Interviewer: What is the target?

Designer: It is a lipocalin family protein from an uncultured Rikenella species, and our sequence may be just one domain of it.

Interviewer: And the site?

Designer: It consists mostly of strands, with a few loop residues, and mixes acidic side chains with aromatic and aliphatic ones. Nothing here is measured: all structures and effects on binding come from a model.

Interviewer: The target sequence is: MTWEVYKTYYADEEGSEWDDEYGVAAGCQSFLIITANGTGAMEDIDEGNKHTTSFTYEIESGYVTITDSYGDTERWTVKSLTDKGLVLESICGNETLAIYYKRIK

The starting binder is a nanobody, numbered sequentially along its chain: QVQLVESGGGLVQAGGSLRLSCAASGYTYRIKGTGWYRQAPGKERELVAGIITIANFRYYADSVKGRFTISRDNAKNTVYLQMNSLKPEDTAVYYCAARKSFLGKYDYWGQGTQVTVSS

Structure prediction before any mutation:
């Protein structure tokens, strides 16, 4: 399955909020590629420059844990998962980060 | 350890441009996010822009949206802040900060670079 970022969201305690239509303006695209065998990749394209990061993942009830090639892990809340959309969220203290994906494959 | 060194500050006339650089060295592969902060005399430090290593995630304070652009060069372990259409109120010491998580405490701070925008 391949997902493309269409929106990102950031907020902090000071009331700073950013809601961005990702990939609309600046020639930026980001993809999340998920395979059934517990592996995946993130592909980021910024003004024609492509960067790919491989990872493994584990799904728990309501969460996905992503482990990069250096062994560093990040746990994401699955806020929404449908046939068309995926929303991953991370909260730490008063900061919130969310990534909104649309399915393209 | 990670060390951050800012450069590119200076004196510029209103309407002008500057590009700040934040060069990282040491265990840079563990950095998950980098931000630019600024502090004017008598004011609290404030976020200007941030970049996160996932999803081309970039975010900006409202006061700089449309004028400033944050970017990253992974080959050089450097984060840039392109500042266009500068105003006197952009005058501040600009700090680079980096963290080993996508959210939470910044683990590393640079020493700051002065930006002065004259009328």
């Amino acid at each position: 399955m391949t997902w493309e970022v269409y929106k990102t969201y950031y907020a902090d305690e000071e009331g700073s909020e950013w809601d961005d239509e990702y990939g609309v303006a600046a020639g930026c695209q980001s993809f999340l590629i998920i395979t059934a065998n517990g592996t995946g990749a993130m592909e980021d394209i910024d003004e024609g420059n492509k960067h790919t990061t491989s990872f493994t993942y584990e799904i728990e009830s309501g969460y996905v844990t992503i482990t990069d090639s250096y062994g560093d892990t990040e746990r994401w809340t699955v806020k929404s998962l449908t046939d068309k959309g995926l929303v991953l969220e991370s909260i730490c203290g008063n900061e919130t980060l969310a990534i909104y994906y649309k399915r393209i494959k | 350890q990670v060390q951050l060194v800012e450069s590119g500050g200076g004196l510029v006339q209103a309407g002008g441009s500057l590009r700040l650089s934040c060069a990282a060295s040491g265990y840079t592969y563990r950095i998950k996010g980098t931000g630019w902060y600024r502090q004017a005399p008598g004011k609290e430090r404030e976020l200007v822009a941030g970049i996160i290593t996932i999803a081309n995630f970039r975010y900006y304070a409202d006061s700089v949206k449309g004028r400033f652009t944050i970017s990253r060069d992974n080959a050089k372990n450097t984060v840039y802040l392109q500042m266009n259409s500068l105003k006197p109120e952009d005058t501040a010491v600009y700090y680079c900060a980096a963290r080993k998580s996508f959210l939470g405490k910044y683990d590393y701070w640079g020493q700051g670079t002065q930006v002065t925008v004259s009328s």

What does Phe57→Ile do in the binder's CDR2?

Designer: It is predicted to improve binding. Phe lies against the target's Thr8 and Tyr10, whereas Ile keeps Thr8 and trades Tyr10 for Leu97 and Ile99. A compact, branched side chain may fit this spot better than a flat ring. This becomes the best design so far.

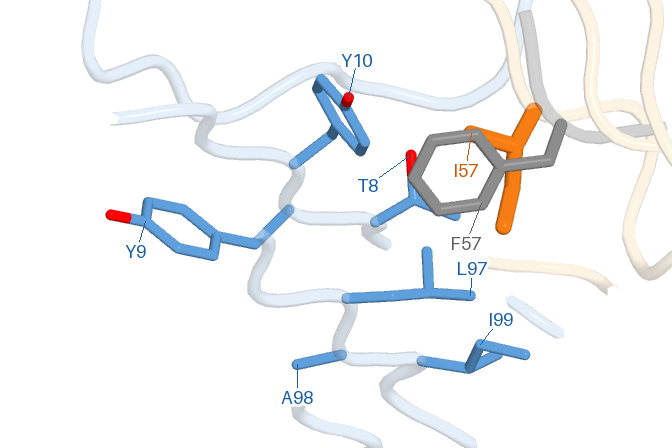
Phe57→Ile near target Thr8, Tyr10, Leu97 and Ile99, with the old side chain gray, the new one orange and target residues blue. These views use one predicted model apiece and draw its polar contacts as dashes; the text counts only contacts that most of the models share.

Interviewer: What about adding Gly33→Ser in CDR1 together with Ile57→Phe?

Designer: The pair is expected to reduce affinity. Neither residue at 33 makes a lasting target contact. Phe57 returns to the target's Tyr10 and reaches Gly23, but gives up Leu97 and Ile99. That agrees with the previous comparison, although Ser33 could contribute. Both are discarded.

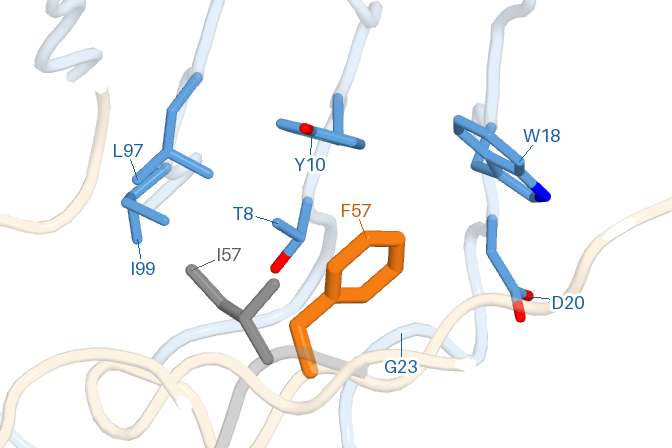
Ile57→Phe with target Thr8, Tyr10, Gly23, Leu97 and Ile99.

Interviewer: And Ile52→Asp, in CDR2?

Designer: That is predicted to impair binding severely. Ile52 rests against the target's Tyr10 and Leu97, while Asp only grazes Leu97. The binder's Leu47 and Tyr59 also lose target Trp18. A carboxylate probably pays heavily for shedding water beside these nonpolar groups, so Ile52 stays.

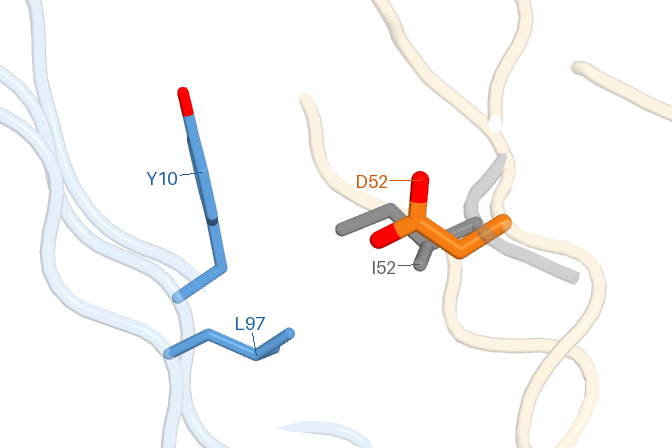
Ile52→Asp beside target Tyr10 and Leu97.

Interviewer: How does a design with Tyr29→Asp in CDR1 and Ala55→Pro in CDR2 fare?

Designer: It is expected to enhance affinity. Asp29 keeps the contact with target Tyr70 and adds a hydrogen bond to it. Pro55 retains the target's Val5 and Ile99 and gains Tyr22, though Ala's backbone hydrogen bond to Asp44 goes. The nanobody settles differently, bringing its Tyr27 and Arg30 against Tyr70 and taking its Ile57 off Leu97. Proline may steady the loop, but the credit cannot be divided. Both mutations join the best design so far.

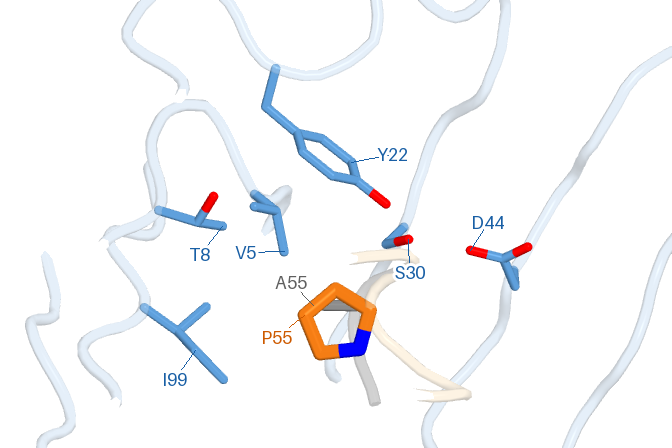
Ala55→Pro among target Val5, Tyr22, Asp44 and Ile99.

Interviewer: What happens with Arg30→Tyr in CDR1?

Designer: Binding is predicted to be impaired. Both side chains touch target Tyr70, but only Arg forms a salt bridge with target Asp72. The binder's Arg72 also loses its bridges to target Asp44 and Asp46. Positive charge seems valuable on this acidic surface, and Arg30 is retained.

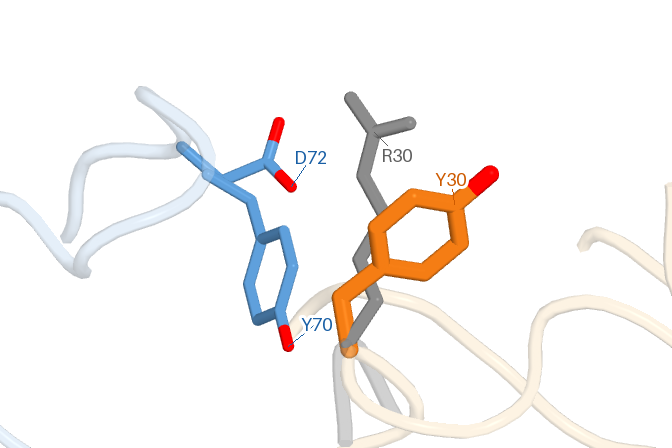
Arg30→Tyr next to target Tyr70 and Asp72.

Interviewer: Moving to CDR3, what about Gly104→Phe?

Designer: Expect a much reduced affinity. Gly104 makes a backbone hydrogen bond to target Glu95. Phe touches Glu95 and the target's Tyr10 but loses that bond, and the binder's Arg72 again loses its salt bridges. The loop may need glycine's small size or backbone freedom here, so Gly remains.

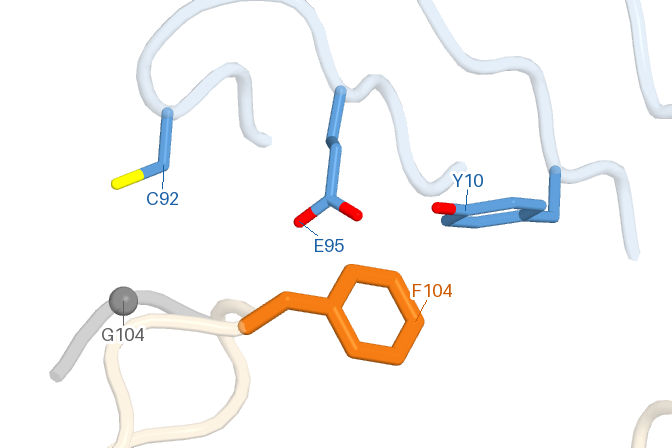
Gly104→Phe near target Tyr10, Cys92 and Glu95.

Interviewer: Suppose Pro55→Val is combined with Leu103→Gly in CDR3?

Designer: Together they are predicted to impair binding greatly. Leu103 nestles among the target's Tyr10, Ser90, Ile91, Cys92, Glu95, Thr96 and Leu97, and Gly leaves only faint contacts. Val55 gains a backbone hydrogen bond to target Ser30 but lacks proline's contacts with Val5, Tyr22 and Ile99. Either loss of buried surface could be costly, and neither mutation is kept.

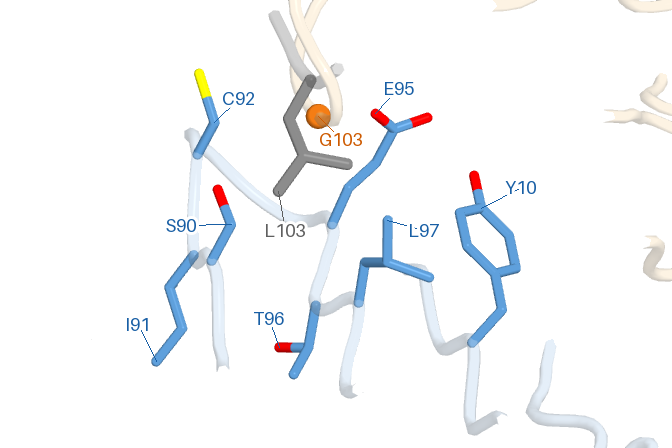
Leu103→Gly with target Tyr10, Ser90, Ile91, Cys92, Glu95, Thr96 and Leu97.

Interviewer: And Asp29→Ser, Pro55→Ala and Ile57→Phe in one design?

Designer: This is expected to reduce affinity sharply. Ser29 preserves both the contact and the hydrogen bond with target Tyr70. Ala55 loses target Tyr22 while its backbone bonds to Ser30, and Phe57 adds the target's Tyr10 and Gly23. The binder moves, and its Tyr27 leaves Tyr70. Undoing earlier CDR2 changes may be the cause, but no mutation is isolated. All are dropped.

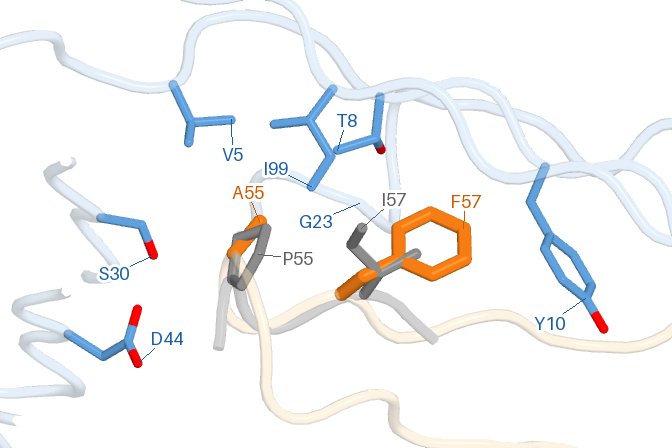
Pro55→Ala and Ile57→Phe near target Val5, Thr8, Tyr10, Gly23, Ser30 and Ile99.

Interviewer: What does Ile57→His do?

Designer: It is predicted to impair binding. Ile touches target Thr8, and His keeps that contact, hydrogen-bonds to it and reaches target Asp20. Elsewhere, the binder's Asp29 loses its hydrogen bond to Tyr70. The local contacts do not explain the decline, though both His and Phe suggest that a ring fits less well. Ile57 stays.

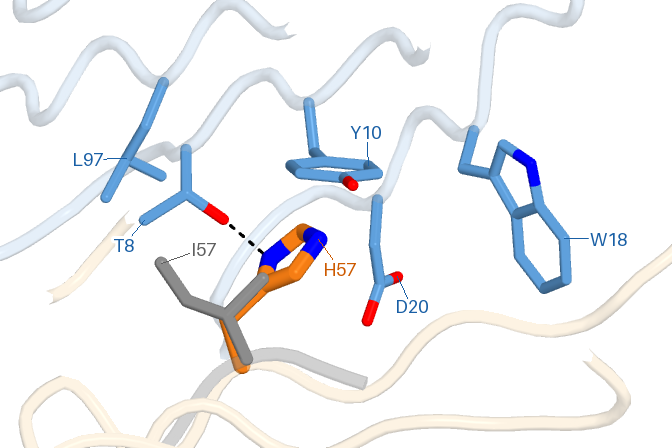
Ile57→His beside target Thr8, Tyr10 and Asp20.

Interviewer: Back in CDR1, how about Lys32→Ala?

Designer: A large reduction in affinity is expected. Lys32 lies along target Asp68 and forms a salt bridge with it, while Ala has no persistent contact. The binder's Arg30 picks up a bridge to Asp68, apparently without compensating, and its Asp29 comes away from Tyr70. Lysine may help position the whole loop, and it is kept.

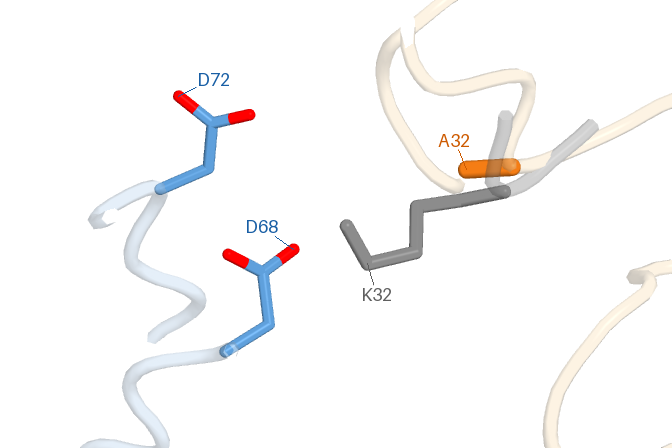
Lys32→Ala opposite target Asp68 and Asp72.

Interviewer: And Asp29→Phe?

Designer: The prediction is impaired binding. Phe still meets target Tyr70 but cannot hydrogen-bond to it, and the binder's Tyr27 loses Tyr70 as well. The bulkier ring may disturb its neighbors. The design keeps Asp29.

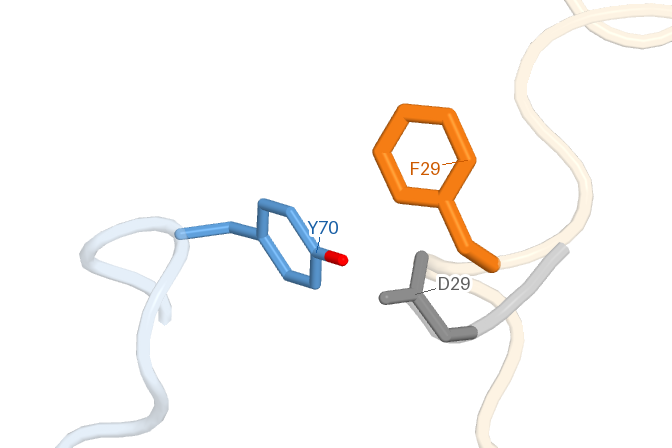
Asp29→Phe against target Tyr70.

Interviewer: What comes of Gly33→Asn, Asn56→Asp in CDR2 and Phe102→Arg in CDR3?

Designer: The combination is predicted to improve binding. Arg102 keeps Phe's contacts with the target's Glu74, Trp76 and Leu97 and the backbone hydrogen bond to Glu74. It gives up Met42 but adds a salt bridge to Glu74. Arginine's long stem and charged tip plausibly suit this mixed patch. Asp56 keeps a backbone hydrogen bond to target Tyr22 and adds one to Asp44, while Asn33, like Gly, makes no stable contact. The binder's Arg72 loses its bridges here too, so they seem dispensable. No single mutation can claim the gain, and all enter the best design so far.

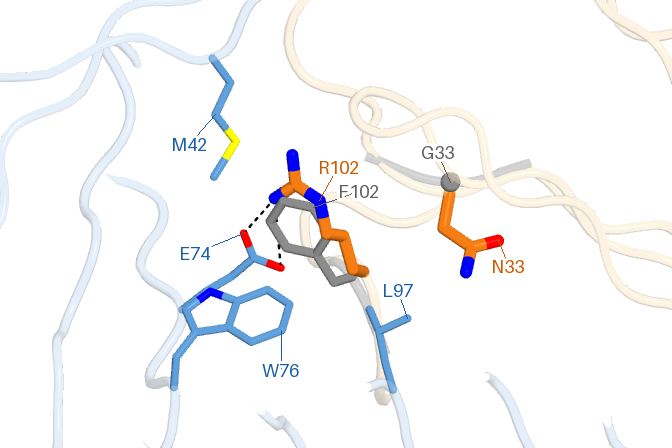
Phe102→Arg and Gly33→Asn, with target Met42, Glu74, Trp76 and Leu97.

Interviewer: How about Thr53→Glu and Ile54→Val in CDR2, with Arg102→Val?

Designer: They are expected to reduce affinity. Position 53 is only lightly engaged with either residue. Ile54 touches the target's Met42, Asp44, His51 and Thr53, but the shorter Val reaches just Met42 and Thr53. Val102 loses target Leu97 and the Glu74 salt bridge, and the binder repositions. Lost reach and lost charge pairing could both matter. None is carried forward.

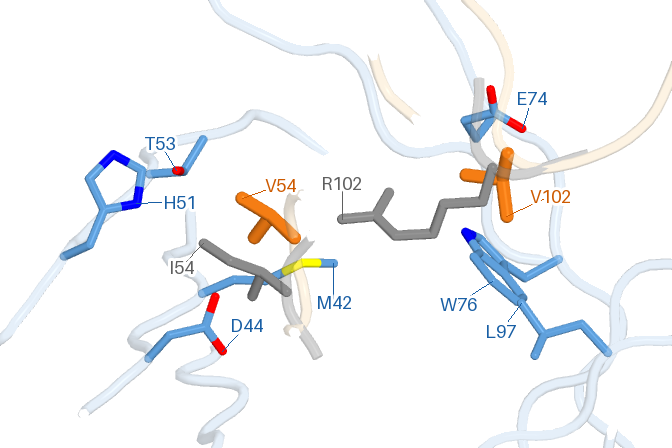
Ile54→Val and Arg102→Val with target Met42, Asp44, His51, Thr53, Glu74, Trp76 and Leu97.

Interviewer: What about Pro55→Ala with Lys100→Thr and Arg102→Phe in CDR3?

Designer: That design is predicted to impair binding substantially. Ala55 holds target Val5 but loses Tyr22 and Ile99. Thr100 scarcely reaches target Asp72, which Lys rests against. Phe102 keeps the nonpolar contacts but loses the salt bridge and backbone hydrogen bond to target Glu74. The binder also sits differently. Removing positive charges from an acidic site may add to the cost of losing proline. These are set aside.

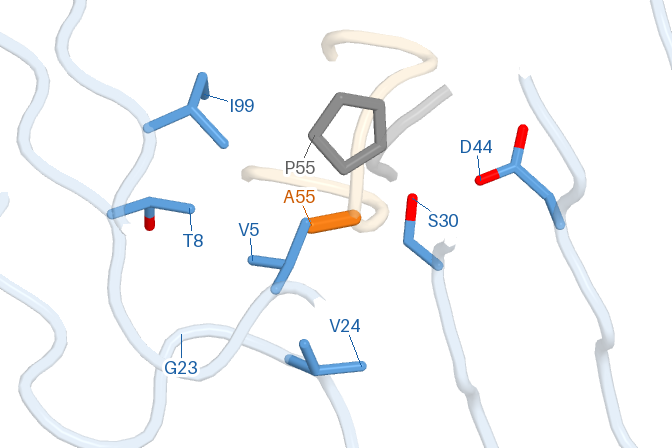
Pro55→Ala near target Val5, Ser30, Asp44 and Ile99.

Interviewer: And Asp29→Gln with Arg99→Thr in CDR3?

Designer: Affinity is expected to be greatly reduced. Gln29 touches target Tyr70 just as Asp does, but Thr99 has no consistent contact, so Arg99's salt bridge to target Glu95 disappears. That is the more obvious suspect, although Gln29 may share the blame. Neither is adopted.

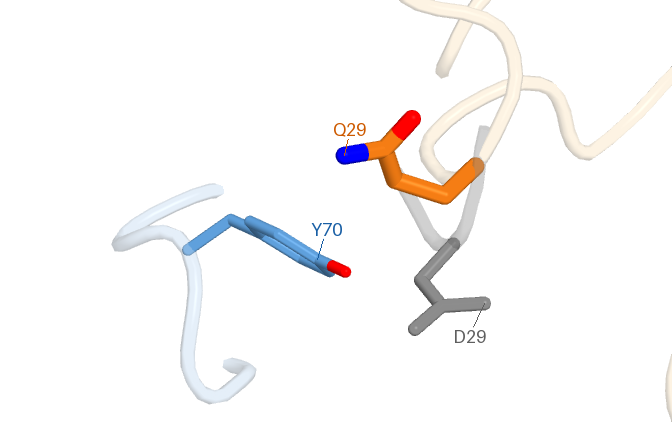
Asp29→Gln beside target Tyr70.

Interviewer: What do Ile54→Pro and Tyr59→Thr do in CDR2?

Designer: They are predicted to impair binding markedly. Pro54 retains target Met42 but loses Asp44, His51 and Thr53. Thr59 keeps target Tyr10 but loses Glu17. The binder's Pro55 and Asp56 also lose contacts, so adjacent prolines may distort the loop, though the smaller side chain at 59 could matter too. Both are rejected.

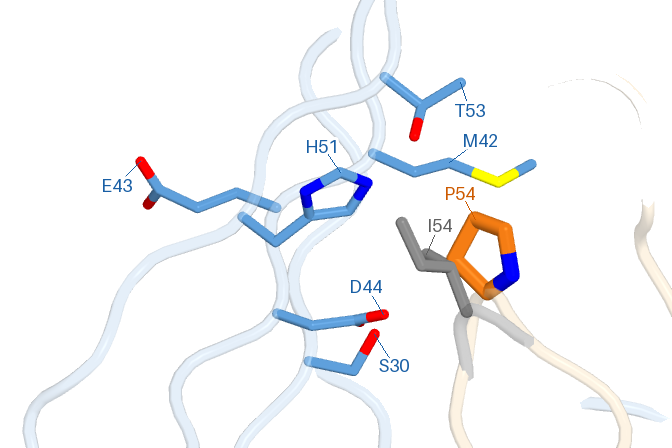
Ile54→Pro near target Met42, Asp44, His51 and Thr53.

Interviewer: Which design is best overall?

Designer: The one carrying Tyr29→Asp, Gly33→Asn, Ala55→Pro, Asn56→Asp, Phe57→Ile and Phe102→Arg. It is predicted to improve binding greatly over the start, and its interface is modelled with confidence.

Its sequence is: QVQLVESGGGLVQAGGSLRLSCAASGYTDRIKNTGWYRQAPGKERELVAGIITIPDIRYYADSVKGRFTISRDNAKNTVYLQMNSLKPEDTAVYYCAARKSRLGKYDYWGQGTQVTVSS

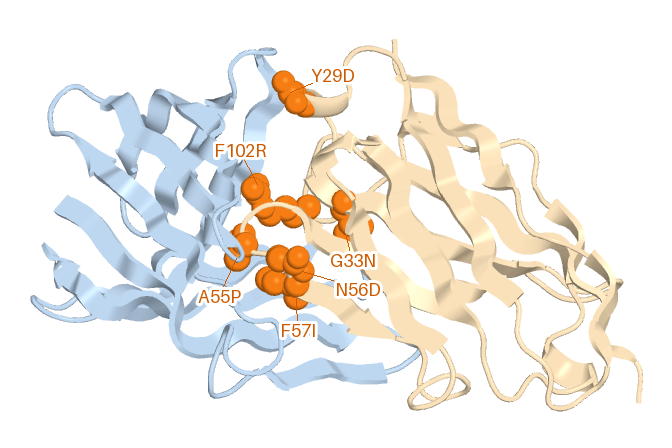
The final complex, with the target pale blue, the binder pale orange and side chains that differ from the start as orange spheres.

Interviewer: So what does this target want from a binder?

Designer: The predictions favor positive side chains facing its acids: binder Arg30 at Asp72, Lys32 at Asp68, Arg99 at Glu95 and Arg102 at Glu74. They also favor close nonpolar fits: Ile52 at target Leu97, Ile54 at Met42, Pro55 among Val5, Tyr22 and Ile99, Ile57 at Thr8, and Leu103 between Tyr10 and the stretch from Ser90 to Leu97. Binder Gly104 supplies a backbone hydrogen bond, and Asp does better than Phe at 29, beside target Tyr70. Support for positions 54, 55, 99, 102 and 103 comes only from combined mutations.

The predictions argue against removing those positive charges, shrinking the nonpolar anchors, placing an acid at 52 or putting a ring at 57 or 104. An added contact helps little if the surrounding interface gives way to accommodate it.